# Reading a nanobody interface on a prolyl isomerase

The target is a peptidyl-prolyl cis-trans isomerase from a Gammaproteobacteria bacterium, possibly one domain of a larger protein. Enzymes of this class help proteins fold by speeding rotation about the peptide bond before proline.

Target sequence: MRRLYRFDYALRNETGDVVDASEGGAPLAFIEGDGRMIPGLERALAGREAGDSFSVVVLPEDAYGAHDPALLTRLPLDHLDVDRDTIEPGSVLQFGAGDATRVVKVIQRAGDDLVVDGNHPLAGLTLRFDVTVLEARDATADELEAADEYTRSIRE

The binder is a 123-residue nanobody, numbered sequentially along its chain without an antibody numbering scheme.

Starting binder: QVQLQESGGGLVQAGGSLRLSCTASGRTSSIQEMGWFRQAPGKEREFVATVDVFLGITDYADSVKGRFTISRDNAKNTVYLQMNSLKPEDTAVYYCAAKVSTRGLLLGMETYWGQGTQVTVSS

Folding the sequences together gives this model.
């Protein structure tokens, strides 16, 4: 039977800094096989029950993959609709339209150009999770139908 | 590239009710979660309520359980926060939030915020 898991978490980078967490927001919930959870964490949650707490280390191949240096590019500032005075390393930019929309992170400014990184922010990282399971149960028929419909939609 | 527009804030006496709404526009197909946060002056922004867009699973801060209800209109990309039994402590700017995923994954989502709507509960 496919399980629904609801859990709290803290995600840390390799130096131990928290880079994402459920604290200050809602727990996460997913159904096994719905395609919304990284493989390393889905496997670590399998078989857990409410009240379990654990830590897990997830390598990039089981998370967001390796950092791809081909996604580092150079963009002219005068082609961007941004405030030049607010751009700094770490800024996140979106540009393009529709399905061609790109999200990049500014690495540095080089004169009238920006060096930007189009990788997922967590690409190439080993991810360290502390997890507390709040709910672990069989998914309902309605939940399974919603999960299967969602899985079909992202494959298109 | 998700834009959020809140409405429904205002002034209400303690014990009263308000209904907030938030309509999403833009690339709404990427939204995984919608919800409400609030911020009182001098305090950090705090979670209020959320709904998973696909599974319909809701969650609430302990301080509002039993009094607030989040719901979603599937046809209109709109979420509502029904706020009952309001207390002066509920006074805050309420922000709509949408969590948007790349590749449909729940971790590392980008959060988009509305501009906020003021809720003031007088004693």
């Amino acid at each position: 039977m496919r399980r629904l898991y609801r859990f709290d978490y803290a995600l840390r980078n390799e130096t131990g800094d928290v880079v994402d967490a459920s604290e200050g927001g809602a727990p996460l919930a997913f159904i096994e096989g719905d395609g919304r959870m990284i493989p390393g964490l889905e496997r670590a949650l399998a078989g857990r029950e409410a009240g379990d707490s654990f830590s897990v280390v997830v390598l990039p191949e089981d998370a967001y993959g390796a950092h791809d240096p081909a996604l580092l590019t150079r963009l002219p500032l005068d082609h961007l609709d941004v405030d030049r005075d607010t751009i700094e390393p770490g800024s996140v930019l979106q540009f393009g339209a529709g399905d061609a929309t790109r999200v990049v992170k500014v690495i540095q400014r080089a004169g009238d150009d920006l060096v930007v990184d189009g990788n997922h922010p967590l690409a190439g990282l080993t991810l360290r999770f502390d997890v507390t399971v709040l709910e672990a149960r069989d998914a309902t028929a309605d939940e399974l139908e919603a999960a299967d419909e969602y899985t079909r939609s992202i494959r298109e | 590239q998700v834009q959020l527009q809140e409405s429904g804030g205002g002034l209400v006496q303690a014990g009263g009710s308000l209904r907030l709404s938030c309509t999403a526009s833009g690339r709404t197909s990427s939204i995984q979660e919608m919800g409400w946060f609030r911020q009182a002056p001098g305090k950090e922004r705090e979670f209020v309520a959320t709904v998973d867009v696909f599974l319909g699973i809701t969650d609430y801060a302990d301080s509002v359980k039993g009094r607030f209800t989040i719901s979603r209109d599937n046809a209109k990309n709109t979420v509502y926060l029904q706020m009952n039994s309001l207390k002066p402590e509920d006074t805050a700017v309420y922000y709509c939030a949408a969590k948007v995923s790349t590749r449909g994954l729940l971790l590392g989502m980008e959060t988009y915020w509305g501009q906020g709507t003021q809720v003031t509960v007088s004693s």

The site spans target strands carrying R6, Y9, L28 and I31, loops carrying R36 and Y64, and a helix near the C terminus carrying Y150. Each step makes one edit to the best binder so far, called the parent. All structures and binding changes here come from computation, and none is an experimental observation.

## Around the R36 loop: CDR3 and CDR2

Step 1: what does L105Y do in the binder's CDR3?

Prediction: the modelled interface improves, and this design becomes the parent. L105 rests against target R36 and Y64. Tyrosine keeps both and adds M37 and I38, while binder R103 gains a hydrogen bond to the Y64 backbone. The broad ring probably covers this stretch of loop more fully than leucine can.

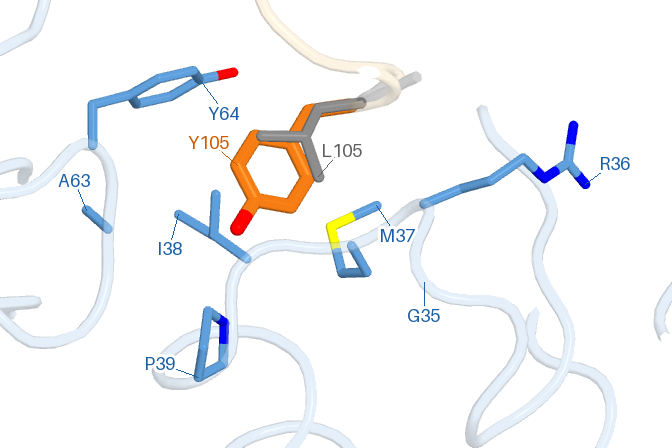
L105Y beside target R36, M37, I38 and Y64, with the old side chain gray, the new one orange and target residues blue. Throughout, dashed lines are the polar contacts of just the one model drawn; the description keeps to bonds found in a majority of the models.

Step 2: how does Y105V fare at the same position?

Prediction: it scores far below the parent. Valine touches only target Y64, giving up R36, M37 and I38, and the hydrogen bond from binder R103 disappears. Binder L55 picks up target F30, but that apparently cannot compensate for a side chain too short to span the loop.

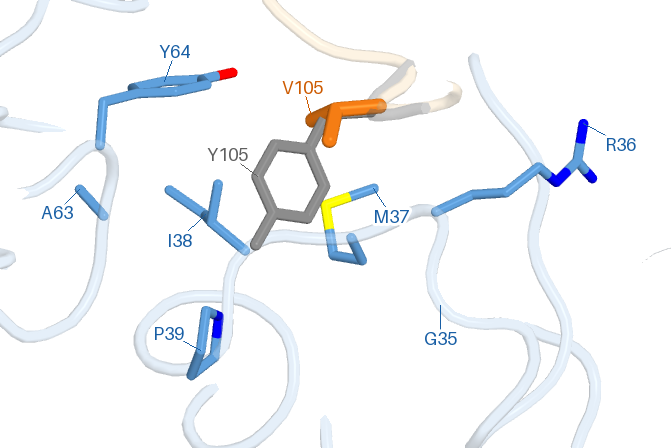
Y105V with target R36, M37, I38 and Y64.

Step 3: over in CDR2, what happens with L55Q?

Prediction: the design is far inferior by the score. In the parent, L55 lies against target I31, a hydrophobic strand residue. With glutamine, the model cannot place the binder reliably, so there are no new contacts to interpret. A polar amide may be a poor partner for I31.

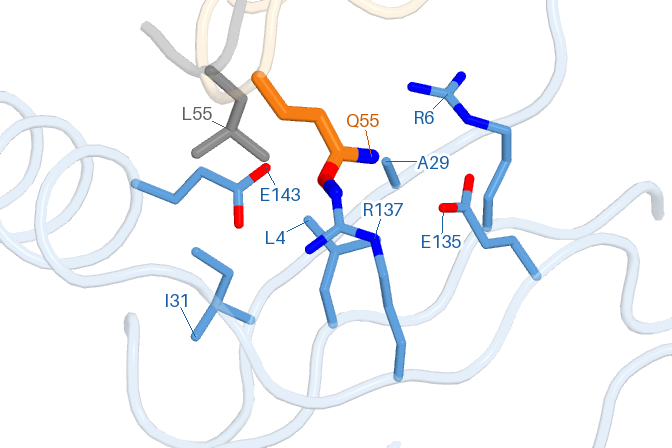
L55Q near target L4, A29, I31 and E143.

Step 4: what follows from Y105S in CDR3?

Prediction: the edit is expected to reduce affinity. Serine touches and hydrogen-bonds to target Y64 but leaves R36, M37 and I38. Binder R103 and L107 lose their hydrogen bonds to Y64, and L107 comes off target L28. The small hydroxyl side chain seems unable to replace the ring's packing.

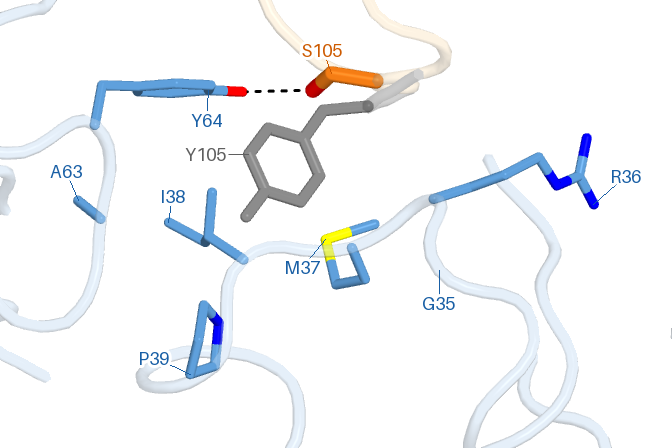
Y105S alongside target R36, M37, I38 and Y64.

Step 5: and Y105W, with its larger ring?

Prediction: the modelled interface deteriorates. Tryptophan contacts target Y64 and H120 in place of tyrosine's spread across R36, M37, I38 and Y64. Binder R103 and L107 again lose their bonds to Y64. Shape evidently matters as well as size, and the parent keeps Y105.

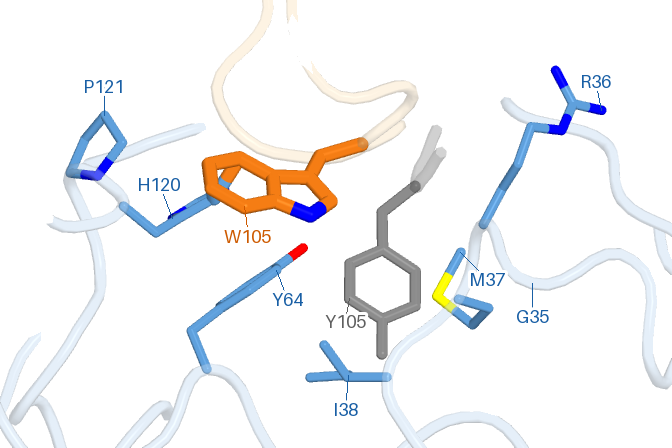
Y105W among target R36, M37, Y64 and H120.

Step 6: two residues along, what is the effect of L107P?

Prediction: proline scores below the parent. L107 nestles among target Y9, L28, M37, I38 and F129, with a backbone hydrogen bond to Y64. Proline retains only Y9 and F129, and binder Y105 slips off R36 and M37. Its short ring probably underfills this hydrophobic pocket while constraining the CDR3 backbone.

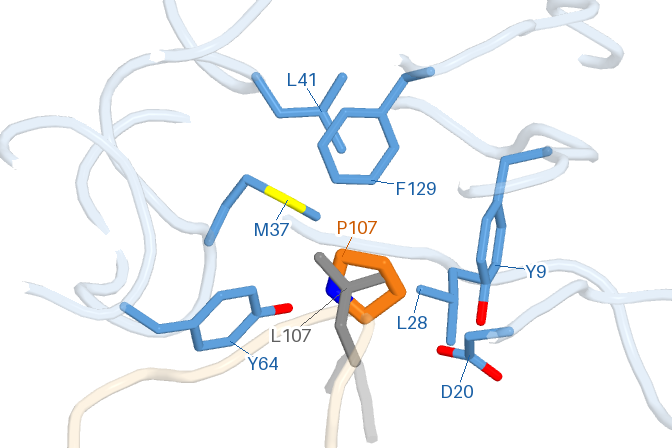
L107P with target Y9, L28, M37, Y64 and F129.

Step 7: how does CDR2 respond to L55D?

Prediction: a large reduction in affinity is expected. Leucine's contact with target I31 gives way to a complex too uncertain to read. Aspartate is costly to strip of water, which could make it ill suited to a hydrophobic neighbor.

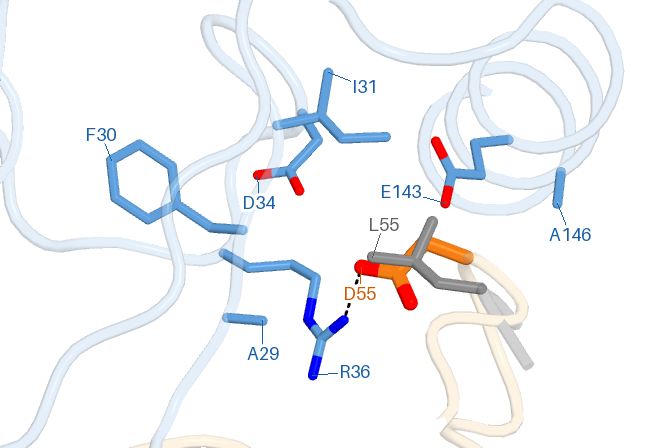
L55D near target I31, D34, R36 and E143.

Step 8: what about the uncharged counterpart, L55N?

Prediction: this design scores far below the parent, so L55 stays. Once more, no dependable binding arrangement emerges. Since both neutral amides share aspartate's outcome, charge alone is not the explanation. The likelier common cause is the loss of a nonpolar side chain against target I31.

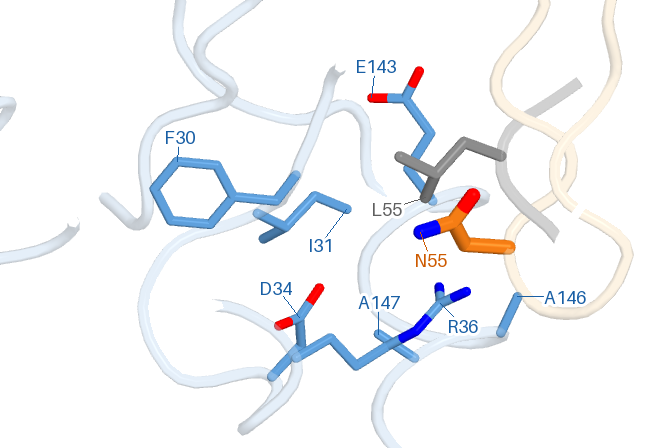
L55N near target F30, I31, R36 and A146.

## CDR3 beside H120 and L28

Step 9: what comes of reversing a CDR3 charge with R103D?

Prediction: the design is superior by the score and takes over as the parent. R103 touches target H120 and hydrogen-bonds to the Y64 backbone. Aspartate trades that bond for one to H120, which it still touches. A short carboxylate plausibly suits the histidine better, enough to outweigh binder L107 also losing its backbone bond to Y64.

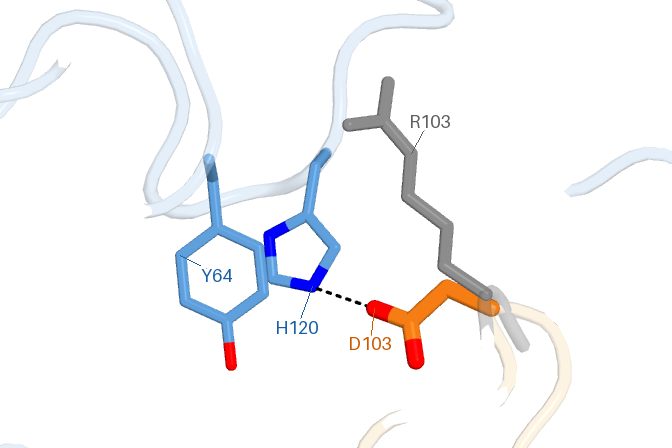
R103D with target Y64 and H120.

Step 10: where does L106V leave the design?

Prediction: it is inferior by the score. L106 contacts target L28, F30, R36 and M37, and its backbone hydrogen-bonds to that of R36. Valine keeps the bond and the L28 and R36 contacts but falls short of F30 and M37, suggesting that reach matters. In CDR2, L55 loses target A146 and I57 loses I31, although D59 gains A26.

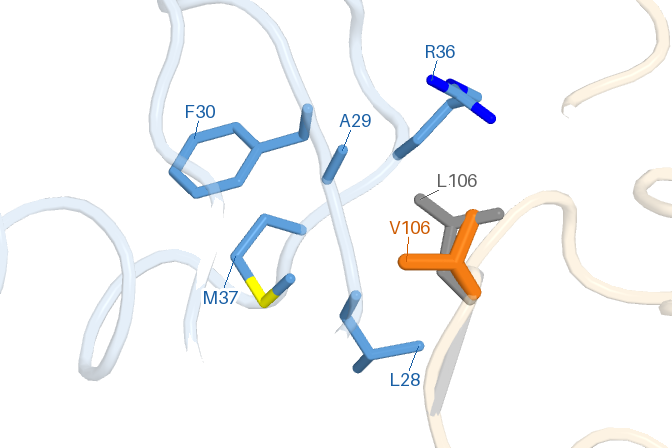
L106V beside target L28, F30, R36 and M37.

Step 11: how does L106T compare with the parent?

Prediction: the modelled interface deteriorates, and L106 is retained. Threonine holds the backbone pairing and adds a side-chain hydrogen bond to the target R36 backbone, yet like valine it misses F30 and M37. Binder L55 loses R36, A146 and A147. Gains elsewhere, including a bond from the binder G104 backbone to target Y150, apparently do not repay the lost packing.

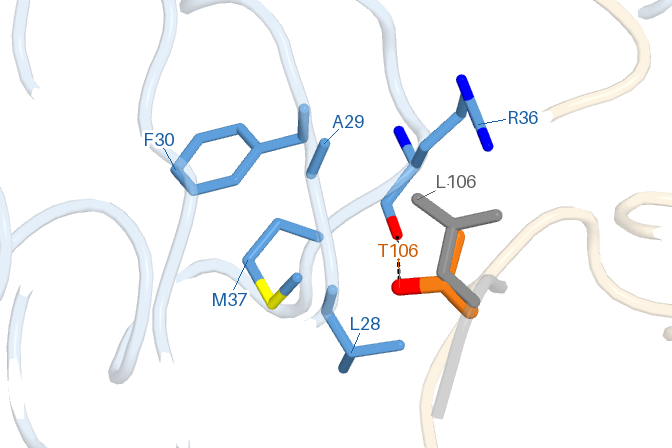
L106T beside target L28, F30, R36 and M37.

## CDR2 at R6 and Y150

Step 12: what does the charge swap D59R bring?

Prediction: it is expected to reduce affinity. D59 forms a salt bridge with target R6. Arginine touches R6 and P27, but the bridge is gone, and binder I57 loses target I31. Replacing an attractive pair with neighboring positive charges is the likely cost, and the parent keeps D59.

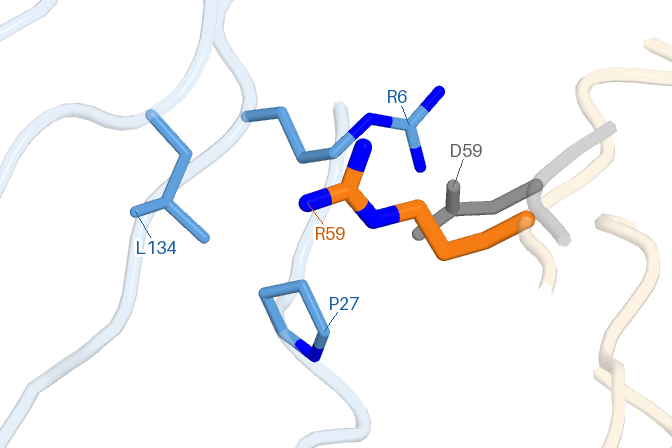
D59R with target R6 and P27.

Step 13: what happens when F54V removes a ring from CDR2?

Prediction: the score is essentially unchanged, and the edit is not carried forward. F54 leans on Y150 in the target helix, while valine touches both Y150 and R36. Binder L107 regains its bond to Y64, as L55, I57 and D59 shed some packing. An aromatic ring seems dispensable here.

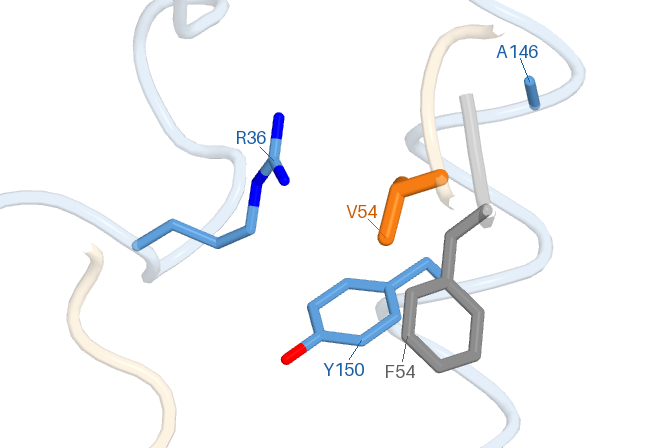
F54V near target R36, A146 and Y150.

## CDR3 near D20

Step 14: what is the result of G108Y?

Prediction: the edit is expected to enhance affinity, and it joins the parent. Glycine offers only a backbone hydrogen bond to target D20. Tyrosine preserves it and lays its side chain against V19, H120, P121 and L122. Covering this largely nonpolar patch probably outweighs the packing lost between binder I57 and target I31, and between binder D59 and target R6.

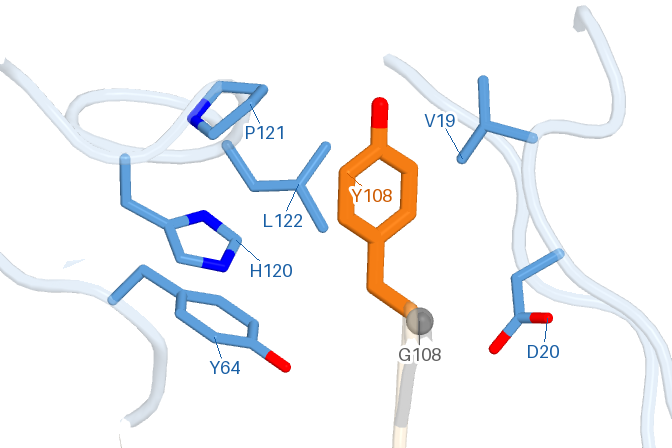
G108Y with target V19, D20, H120, P121 and L122.

## CDR1 near G98

Step 15: how does R27H play out in CDR1?

Prediction: it scores about level with the parent, which stays as it is. R27 touches G98 in a target loop, and histidine touches the adjacent D99 instead. Neither makes a hydrogen bond or salt bridge there, which may explain why the exchange matters so little.

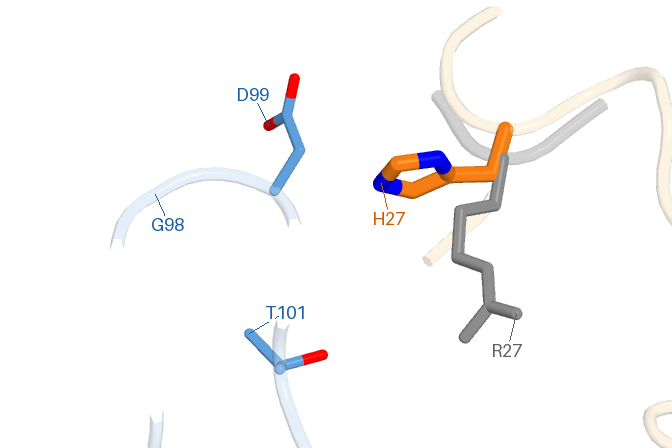
R27H near target G98, D99 and T101.

Step 16: and R27N at the same spot?

Prediction: expected affinity hardly moves, so R27 remains. Asparagine keeps the contact with target G98 despite being shorter and uncharged. Together with histidine, it suggests that arginine's length and charge contribute little here.

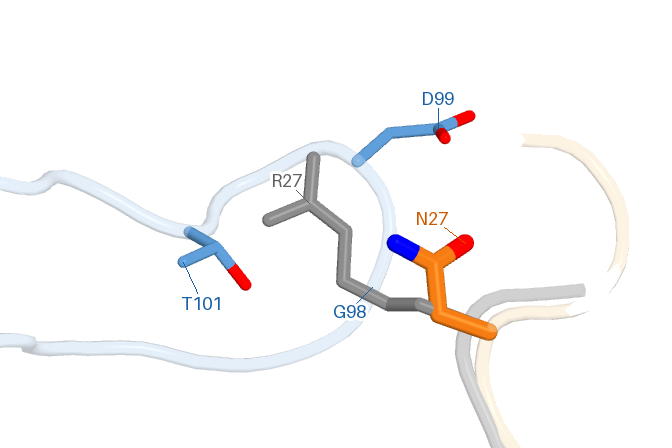
R27N near target G98, D99 and T101.

## CDR3 in the Y9 and F129 pocket

Step 17: what does the isomer swap L107I do?

Prediction: the modelled interface is about as good as before, and the parent keeps leucine. Isoleucine holds target Y9, M37 and F129, exchanges L28 and I38 for L41, and restores the backbone bond to Y64. Binder L106 also gains a contact with M37. Unlike proline, isoleucine seems to fill the pocket about as well as leucine.

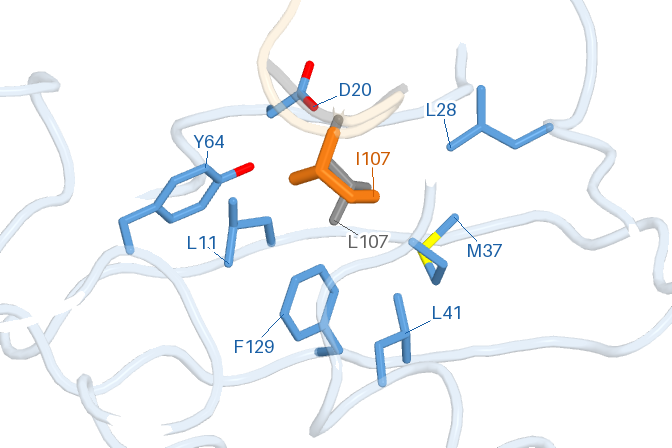
L107I with target L28, M37, L41, Y64 and F129.

## The interface as a whole

The best design carries R103D/L105Y/G108Y, all in CDR3. It scores far above the starting binder, and its interface is modelled with confidence.

Final binder: QVQLQESGGGLVQAGGSLRLSCTASGRTSSIQEMGWFRQAPGKEREFVATVDVFLGITDYADSVKGRFTISRDNAKNTVYLQMNSLKPEDTAVYYCAAKVSTDGYLLYMETYWGQGTQVTVSS

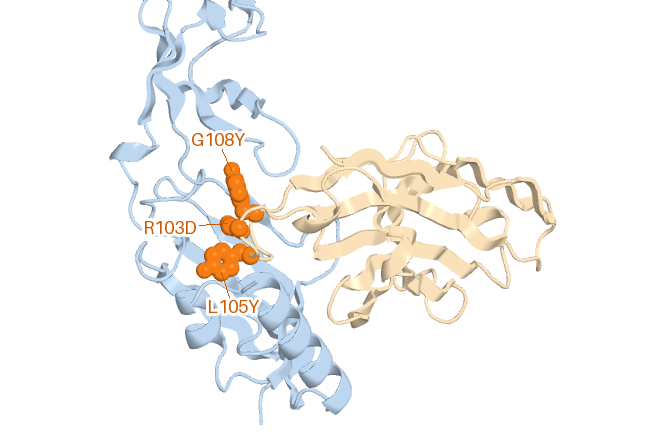
The whole final complex, with the target pale blue, the binder pale orange and side chains that differ from the start as orange spheres.

The predictions favor a hydrophobic and aromatic run in the binder's CDR3. Position 105 prefers tyrosine across target R36, M37, I38 and Y64, while 106 prefers leucine to shorter side chains, its backbone paired with R36. Position 107 takes leucine or isoleucine in the Y9 and F129 pocket, and tyrosine at 108 covers V19 and H120 through L122. Just before this run, aspartate at 103 is favored as a partner for target H120.

In CDR2, the predictions favor leucine at 55 against target I31 and aspartate at 59 opposite R6. Binder D52 forms a salt bridge with target R36, and Q32 in CDR1 hydrogen-bonds to R36 and Y150, though neither is tested by an edit. Binder positions 27 and 54 tolerate the replacements tried.

For predicted affinity, the choices to avoid in the binder are polar side chains at 55 and valine at 105 above all, then serine or tryptophan at 105, valine or threonine at 106, proline at 107, and a positive charge at 59.